# Mutating a minibinder against Enhancer of rudimentary homolog

A tyrosine on an exposed β-strand marks the centre of the site on Enhancer of rudimentary homolog from Coccomyxa. Charged helical residues flank it on one side and a hydrophobic patch on the other. All structures here are computed, and every binding outcome is a prediction drawn from a modelled interface rather than a measurement.

Target: MEKSHTIVLIQRTQAKNSRTFLDYESLSGAVDGICALFERDLKEKYPHQRELTYDVQQLFTWLDRLHDLSALVFDARLTAYLPFNKAWVKEKMLKQLQRQAGVR

Starting binder, 88 residues: MIEELLKKLDEAASNEDKKEAEKVIEELIKEADEDDKELLEDILEQLRQISLKRTIREYGGSLVPFGFSIDWSEIRKLIKFVSKILKQ

The binder's first strand pairs with the target's, with binder Arg54 hydrogen-bonded backbone to backbone with that tyrosine, target Tyr54. Its second strand rests against the neighbouring target helices. Each candidate mutates the current lead, initially the starting binder, and is compared with it. All mutations are in the binder.

1. With Lys18→Tyr + Phe68→Val, predicted binding is much stronger. In helix 2, Lys18 only grazes target Arg104, whereas Tyr18 hydrogen-bonds to target Gln98 and rests against target Val103. On strand 2, the smaller Val68 keeps the phenylalanine's contacts with target Leu97, Gln100 and Ala101. Binder Gln49 also gains backbone and packing contacts with target Val56. Neither mutation can be credited alone, and both enter the current lead.

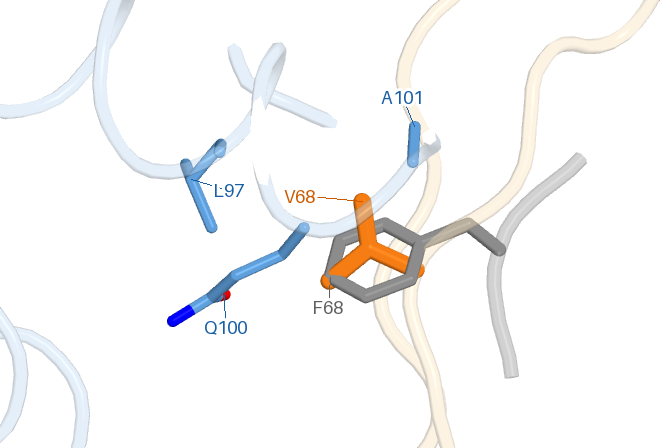
Phe68→Val beside target Leu97, Gln100 and Ala101, with the old side chain gray, the new one orange and target residues blue. Each close-up shows one of several predicted models, with close polar atoms joined by dashes; a bond that most other predictions lack is treated as absent in the text.

2. Gln49→Ile + Leu52→Trp is predicted to diminish binding sharply. At the end of helix 3, Ile49 loses the backbone hydrogen bonds to target Val56 and Gln57 and the contact with target Phe60. Trp52, on strand 1, reaches further, to target Leu97, Ala101 and Val103, but binder Tyr18 loses its bond to target Gln98. The bulky indole may disturb its neighbours.

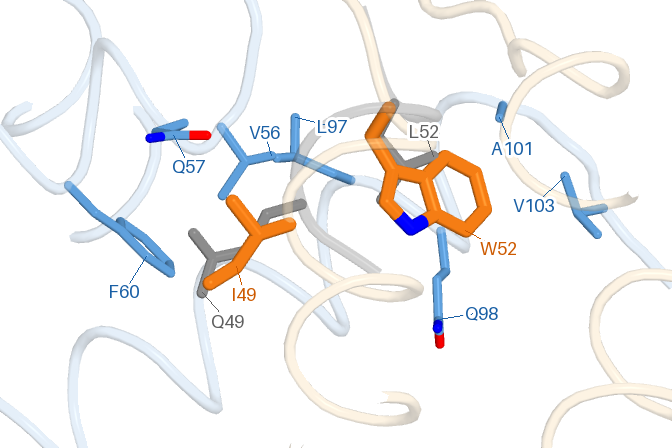
Leu52→Trp and Gln49→Ile near target Val56, Gln57, Phe60 and Leu97.

3. Ile56→Asp + Val68→Ile is predicted to be strongly deleterious, and the complex cannot be modelled reliably. In the lead, Ile56 lies on strand 1 against target Glu39 and Leu52. An aspartate there would put negative charge beside a glutamate and a hydrophobic side chain, a likelier cause than the extra carbon at position 68.

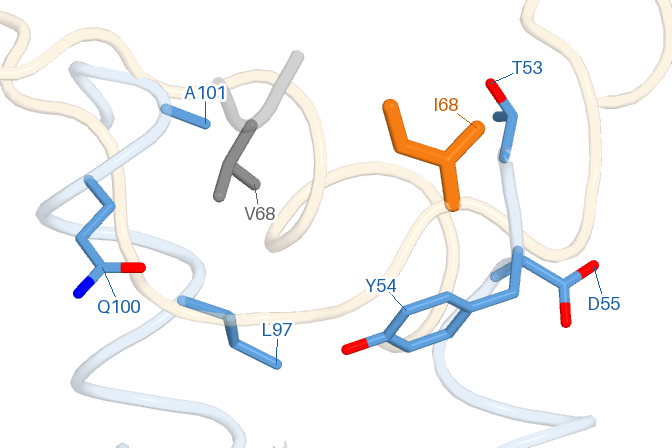
Val68→Ile, overlaid on the lead's pose, near target Leu97, Gln100 and Ala101.

4. Predicted binding is far weaker for Gln49→Val + Arg54→Tyr + Val68→Trp. Val49 retains the glutamine's contacts, and Trp68 extends to target Tyr54 and Val56. The new binder tyrosine keeps the strand pairing but forfeits the arginine's salt bridges to target Asp32 and Glu39 and its hydrogen bond to target Gln100. Added packing apparently cannot replace this charge pairing.

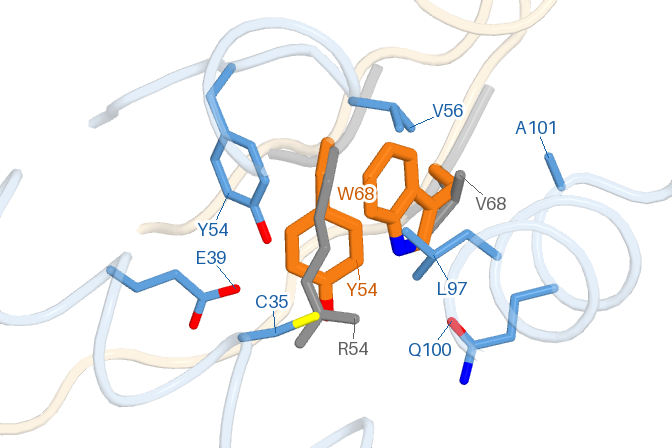
Arg54→Tyr and Val68→Trp near target Glu39, Tyr54, Val56 and Leu97.

5. Leu63→His + Ile70→Tyr, both on strand 2, is predicted to diminish binding greatly. His63 still touches target Lys43 and adds a hydrogen bond to the backbone of target Gln49. Tyr70 keeps target Ala101 but loses Val103, while binder Tyr18 loses its hold on target Gln98 and Val103. The larger ring at position 70 may unsettle this end of the interface.

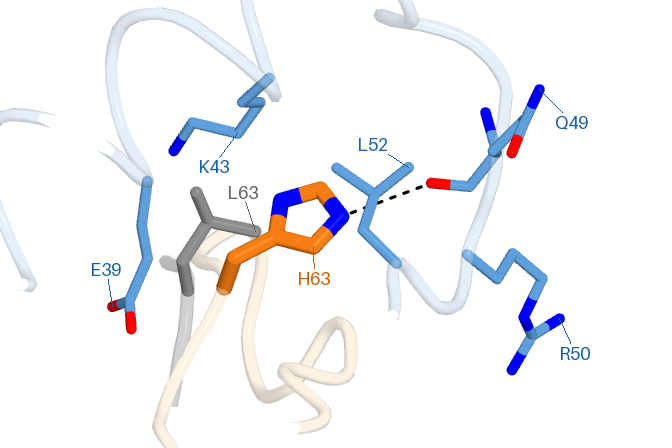
Leu63→His near target Glu39, Lys43, Gln49 and Leu52.

6. Lys19→Leu + Arg54→Tyr + Glu58→Phe gives much weaker predicted binding. Leu19 loses contact with target Arg104. Phe58 trades the salt bridge to target Lys43 for packing against target Lys43 and Leu52. Binder Tyr54 turns toward target Leu97, again leaving the acidic pair without its arginine, and binder Leu52 separates from target Val56. Several losses coincide, so their shares are unclear.

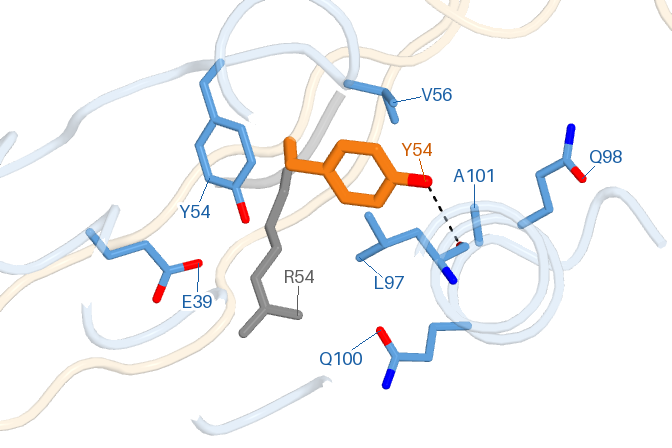
Arg54→Tyr near target Glu39, Tyr54 and Leu97.

7. For Arg48→Lys + Lys53→Arg + Arg54→Asp, predicted binding is far weaker, with no dependable placement of the binder. The first two mutations conserve charge at positions touching target Leu94 and target Thr53 and Asp55, respectively. The third reverses the charge facing target Asp32 and Glu39, making repulsion the most plausible explanation.

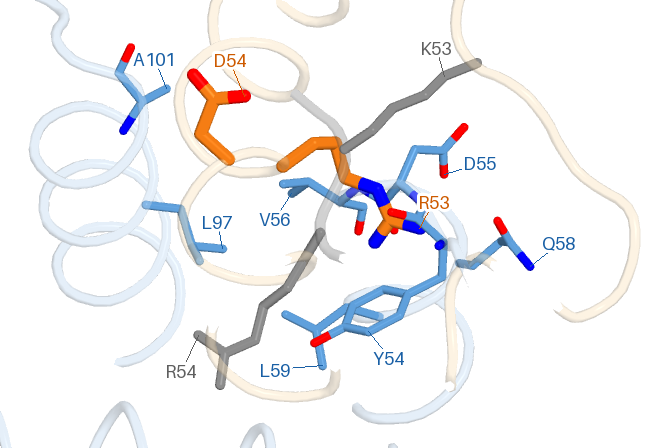
Arg54→Asp and Lys53→Arg, overlaid on the lead's pose, near target Tyr54, Asp55 and Val56.

8. Leu52→Asn + Arg57→Tyr is predicted to be highly deleterious. Asn52 keeps contact with target Gln98 but loses both packing and backbone bonding with target Val56. Tyr57 gives up the salt bridge to target Glu51 and merely brushes target Arg50. With these contacts gone near both ends, strand 1 is probably held less firmly.

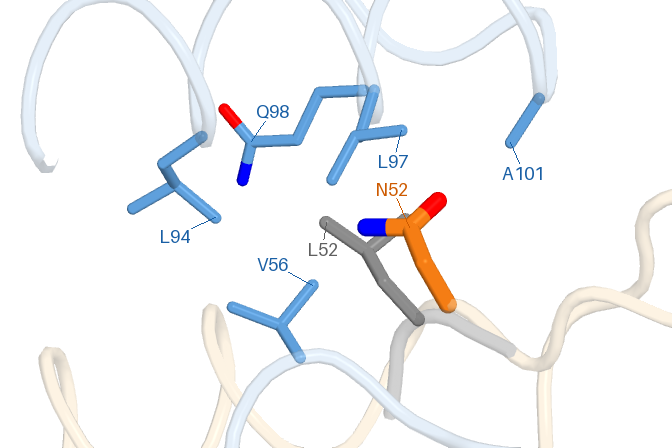
Leu52→Asn near target Val56, Leu94, Leu97 and Gln98.

9. Tyr18→Gln + Gln49→Tyr + Leu52→Lys is predicted to diminish binding severely, and the modelled arrangement is uncertain. The candidate removes the ring lying against target Val103, adds bulk beside target Phe60, and places a charge where leucine meets target Val56. Burying that lysine could be costly, although any of the three may contribute.

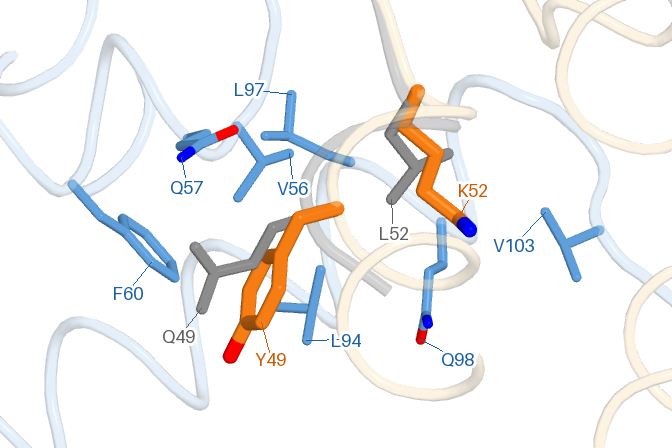
Leu52→Lys and Gln49→Tyr near target Val56, Gln57, Phe60 and Leu97.

10. With Lys53→Met + Arg57→Lys + Ile70→Val, predicted binding is much weaker and no trustworthy complex emerges. Met53 removes a positive charge beside target Asp55, Lys57 shortens the partner of target Glu51, and Val70 offers less surface to target Ala101 and Val103. These modest changes may add up, but the lead's contacts do not explain so large an effect.

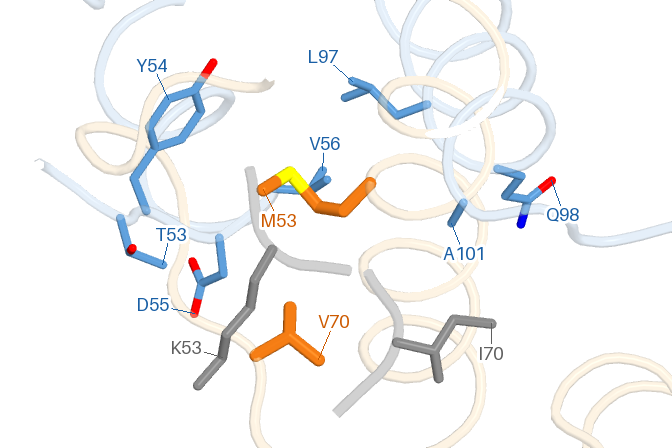
Lys53→Met and Ile70→Val, overlaid on the lead's pose, near target Thr53, Asp55 and Ala101.

11. Arg57→Gln + Glu58→Pro is predicted to be deleterious. Gln57 stays against target Glu51 but cannot form a salt bridge. Pro58 still touches target Arg50, yet loses the backbone hydrogen bond to it and the salt bridge to target Lys43. Proline has no amide hydrogen to donate, which probably frays the end of the paired strand.

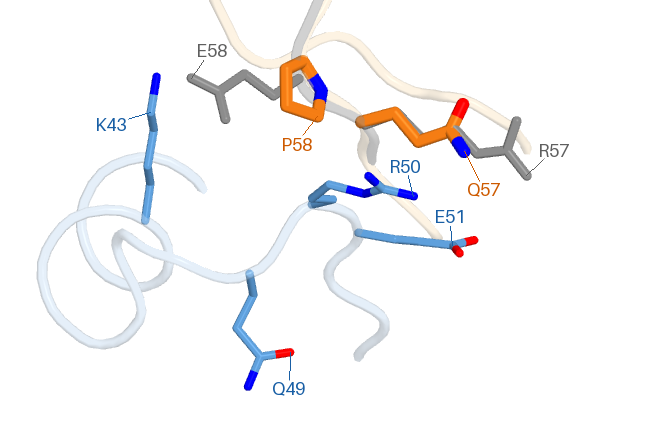
Glu58→Pro and Arg57→Gln near target Lys43, Arg50 and Glu51.

12. Predicted binding is far weaker with Arg54→Phe + Leu63→Arg, and the binder's position is unresolved. Phenylalanine cannot pair with target Asp32 or Glu39, consistent with the other replacements of Arg54. Arg63 would also bring a positive charge to where leucine rests against target Lys43.

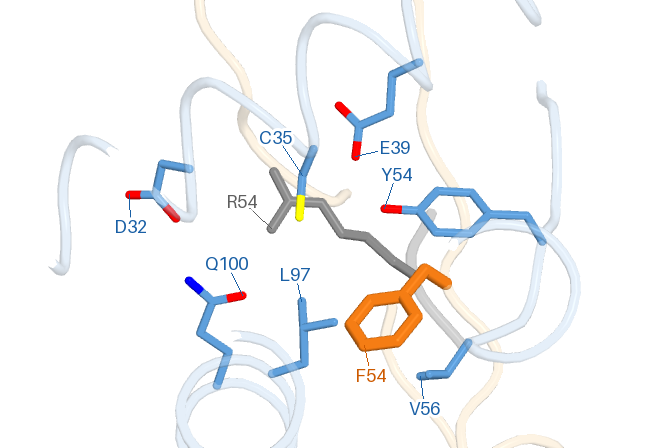
Arg54→Phe near target Asp32, Cys35, Glu39 and Tyr54.

13. Lys19→Phe + Glu58→Arg is predicted to diminish binding substantially. Phe19 loses target Arg104 and makes only marginal contact with target Val103. Arg58 preserves the strand pairing and adds hydrogen bonds to the backbone of target Pro47 and Gln49. However, it replaces attraction to target Lys43 with a nearby like charge, which may outweigh those bonds.

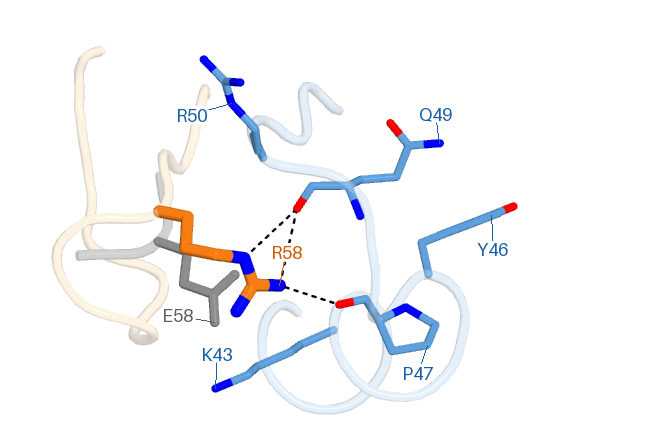
Glu58→Arg near target Lys43, Pro47, Gln49 and Arg50.

14. Ile56→Val + Leu63→Phe is predicted to boost binding. Binder Val56 keeps the isoleucine's contacts with target Glu39 and Leu52, including the backbone pairing. Where Leu63 touches only target Lys43, Phe63 also reaches target Glu39, Leu42, Gln49 and Leu52. The ring appears to fill a shallow hollow between helix and strand, perhaps helped by the smaller valine. Both mutations join the current lead.

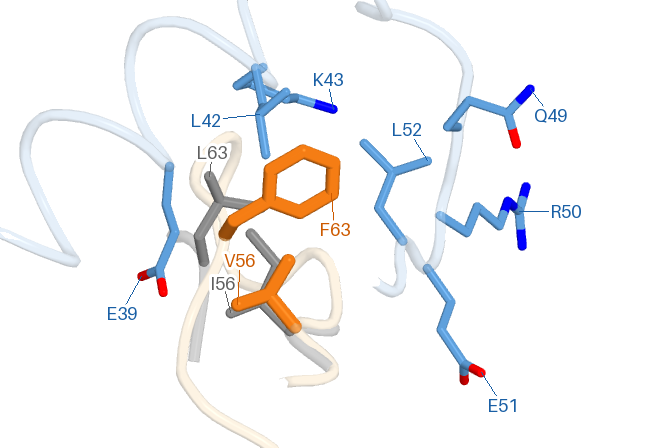
Leu63→Phe and Ile56→Val near target Glu39, Leu42, Lys43 and Leu52.

15. Gln49→Asn + Ile50→Tyr + Val68→Phe yields much weaker predicted binding. The shorter Asn49 retains its backbone bonds and adds a hydrogen bond to target Gln57, but no longer packs against target Val56 or Phe60. Tyr50 touches target Gln57 as isoleucine does, and the restored Phe68 misses target Leu97. Reduced hydrophobic contact is a reasonable explanation.

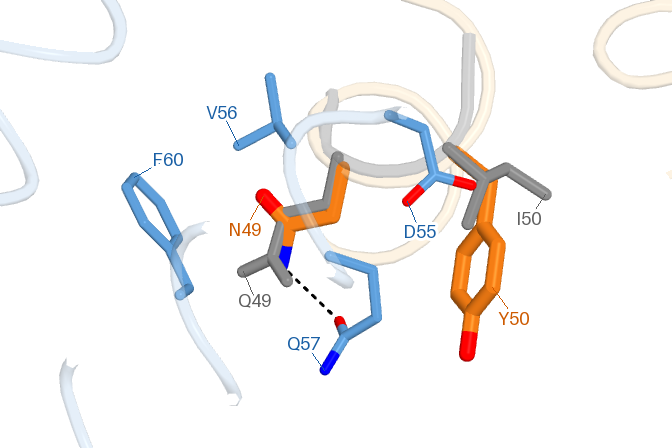
Gln49→Asn and Ile50→Tyr near target Val56, Gln57 and Phe60.

16. Leu52→Glu + Val68→Leu is predicted to be strongly deleterious, with no reliable model of the complex. Leu68 keeps a hydrophobic group facing target Leu97 and Ala101, whereas Glu52 would press a carboxylate against target Val56. Together with the lysine and asparagine candidates, this suggests that position 52 needs a nonpolar side chain.

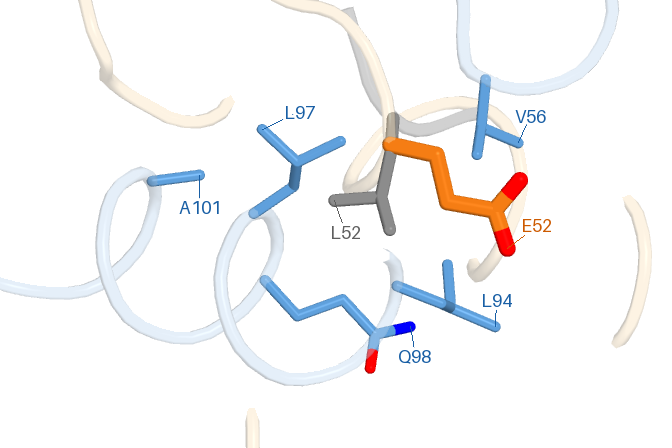
Leu52→Glu near target Val56, Leu94, Leu97 and Ala101.

17. With Arg48→Glu + Gln49→Ala, predicted binding is far weaker. Glu48 still touches target Leu94 despite the charge reversal. Ala49 keeps the backbone bonds but is too short to pack against target Val56 and Phe60. The same loss occurs with asparagine, suggesting that reach matters here, although an effect of the new charge cannot be excluded.

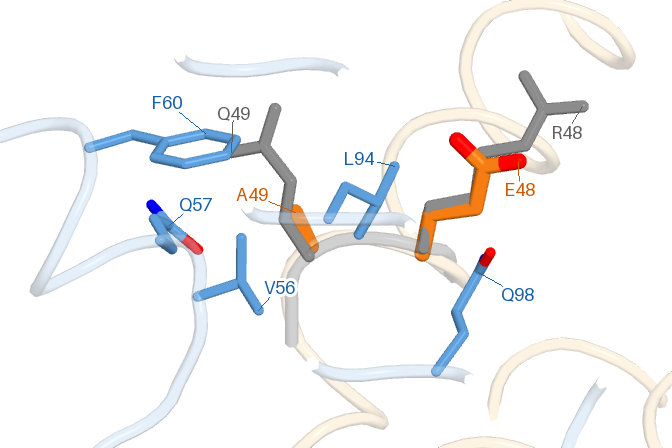
Gln49→Ala and Arg48→Glu near target Val56, Gln57, Phe60 and Leu94.

18. Arg48→Pro + Ile50→Lys + Glu58→Met is predicted to be beneficial. Pro48 and Lys50 maintain contact with target Leu94 and Gln57, respectively. Met58 gives up the salt bridge to target Lys43 but still lies against it and remains backbone-paired with target Arg50. Binder Gly61 gains a backbone hydrogen bond to target Lys43 and binder Lys53 reaches target Tyr54, while binder Arg54 loses its bond to target Gln100. The contacts single out no cause, and all three mutations are carried forward.

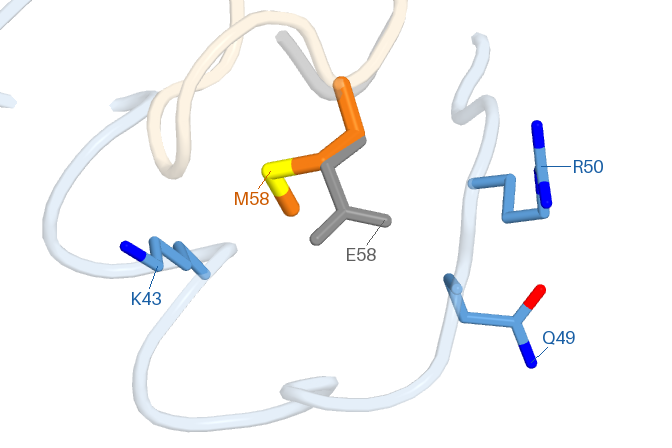
Glu58→Met near target Lys43, Gln49 and Arg50.

The best design overall is candidate 18, which also carries the mutations of candidates 1 and 14. Its interface is modelled with confidence, and its predicted binding is much stronger than that of the starting binder.

Final binder: MIEELLKKLDEAASNEDYKEAEKVIEELIKEADEDDKELLEDILEQLPQKSLKRTVRMYGGSFVPFGVSIDWSEIRKLIKFVSKILKQ

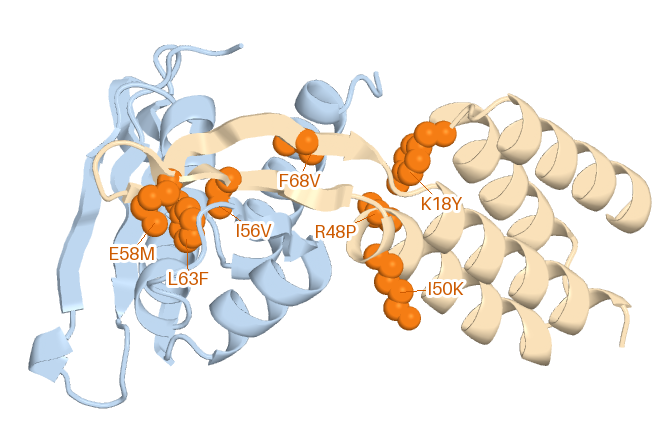
The final complex, with the target pale blue, the binder pale orange and side chains that differ from the start as orange spheres.

Because every candidate combines mutations, preferences at single positions are inferences. The predictions favor an unbroken binder strand from position 52 to 58, paired with target Arg50 through Val56. Along it they favor Leu52 against target Val56 and Leu97, Arg54 facing target Asp32 and Glu39, a small branched hydrophobe at 56, and Arg57 opposite target Glu51. Position 58 accepts glutamate or methionine, so its salt bridge appears dispensable.

Around the strand, the predictions favor binder Gln49 reaching target Phe60, Phe63 beside target Lys43 and Leu52, and a compact Val68 against target Leu97 and Ala101. Binder Tyr18 and Ile70 cover target Val103, with binder Lys19 alongside target Arg104. The predictions disfavor replacing either strand arginine, shortening Gln49, polar or very bulky residues at 52, an acid at 56, proline at 58, and positive charge at 58 or 63, next to target Lys43.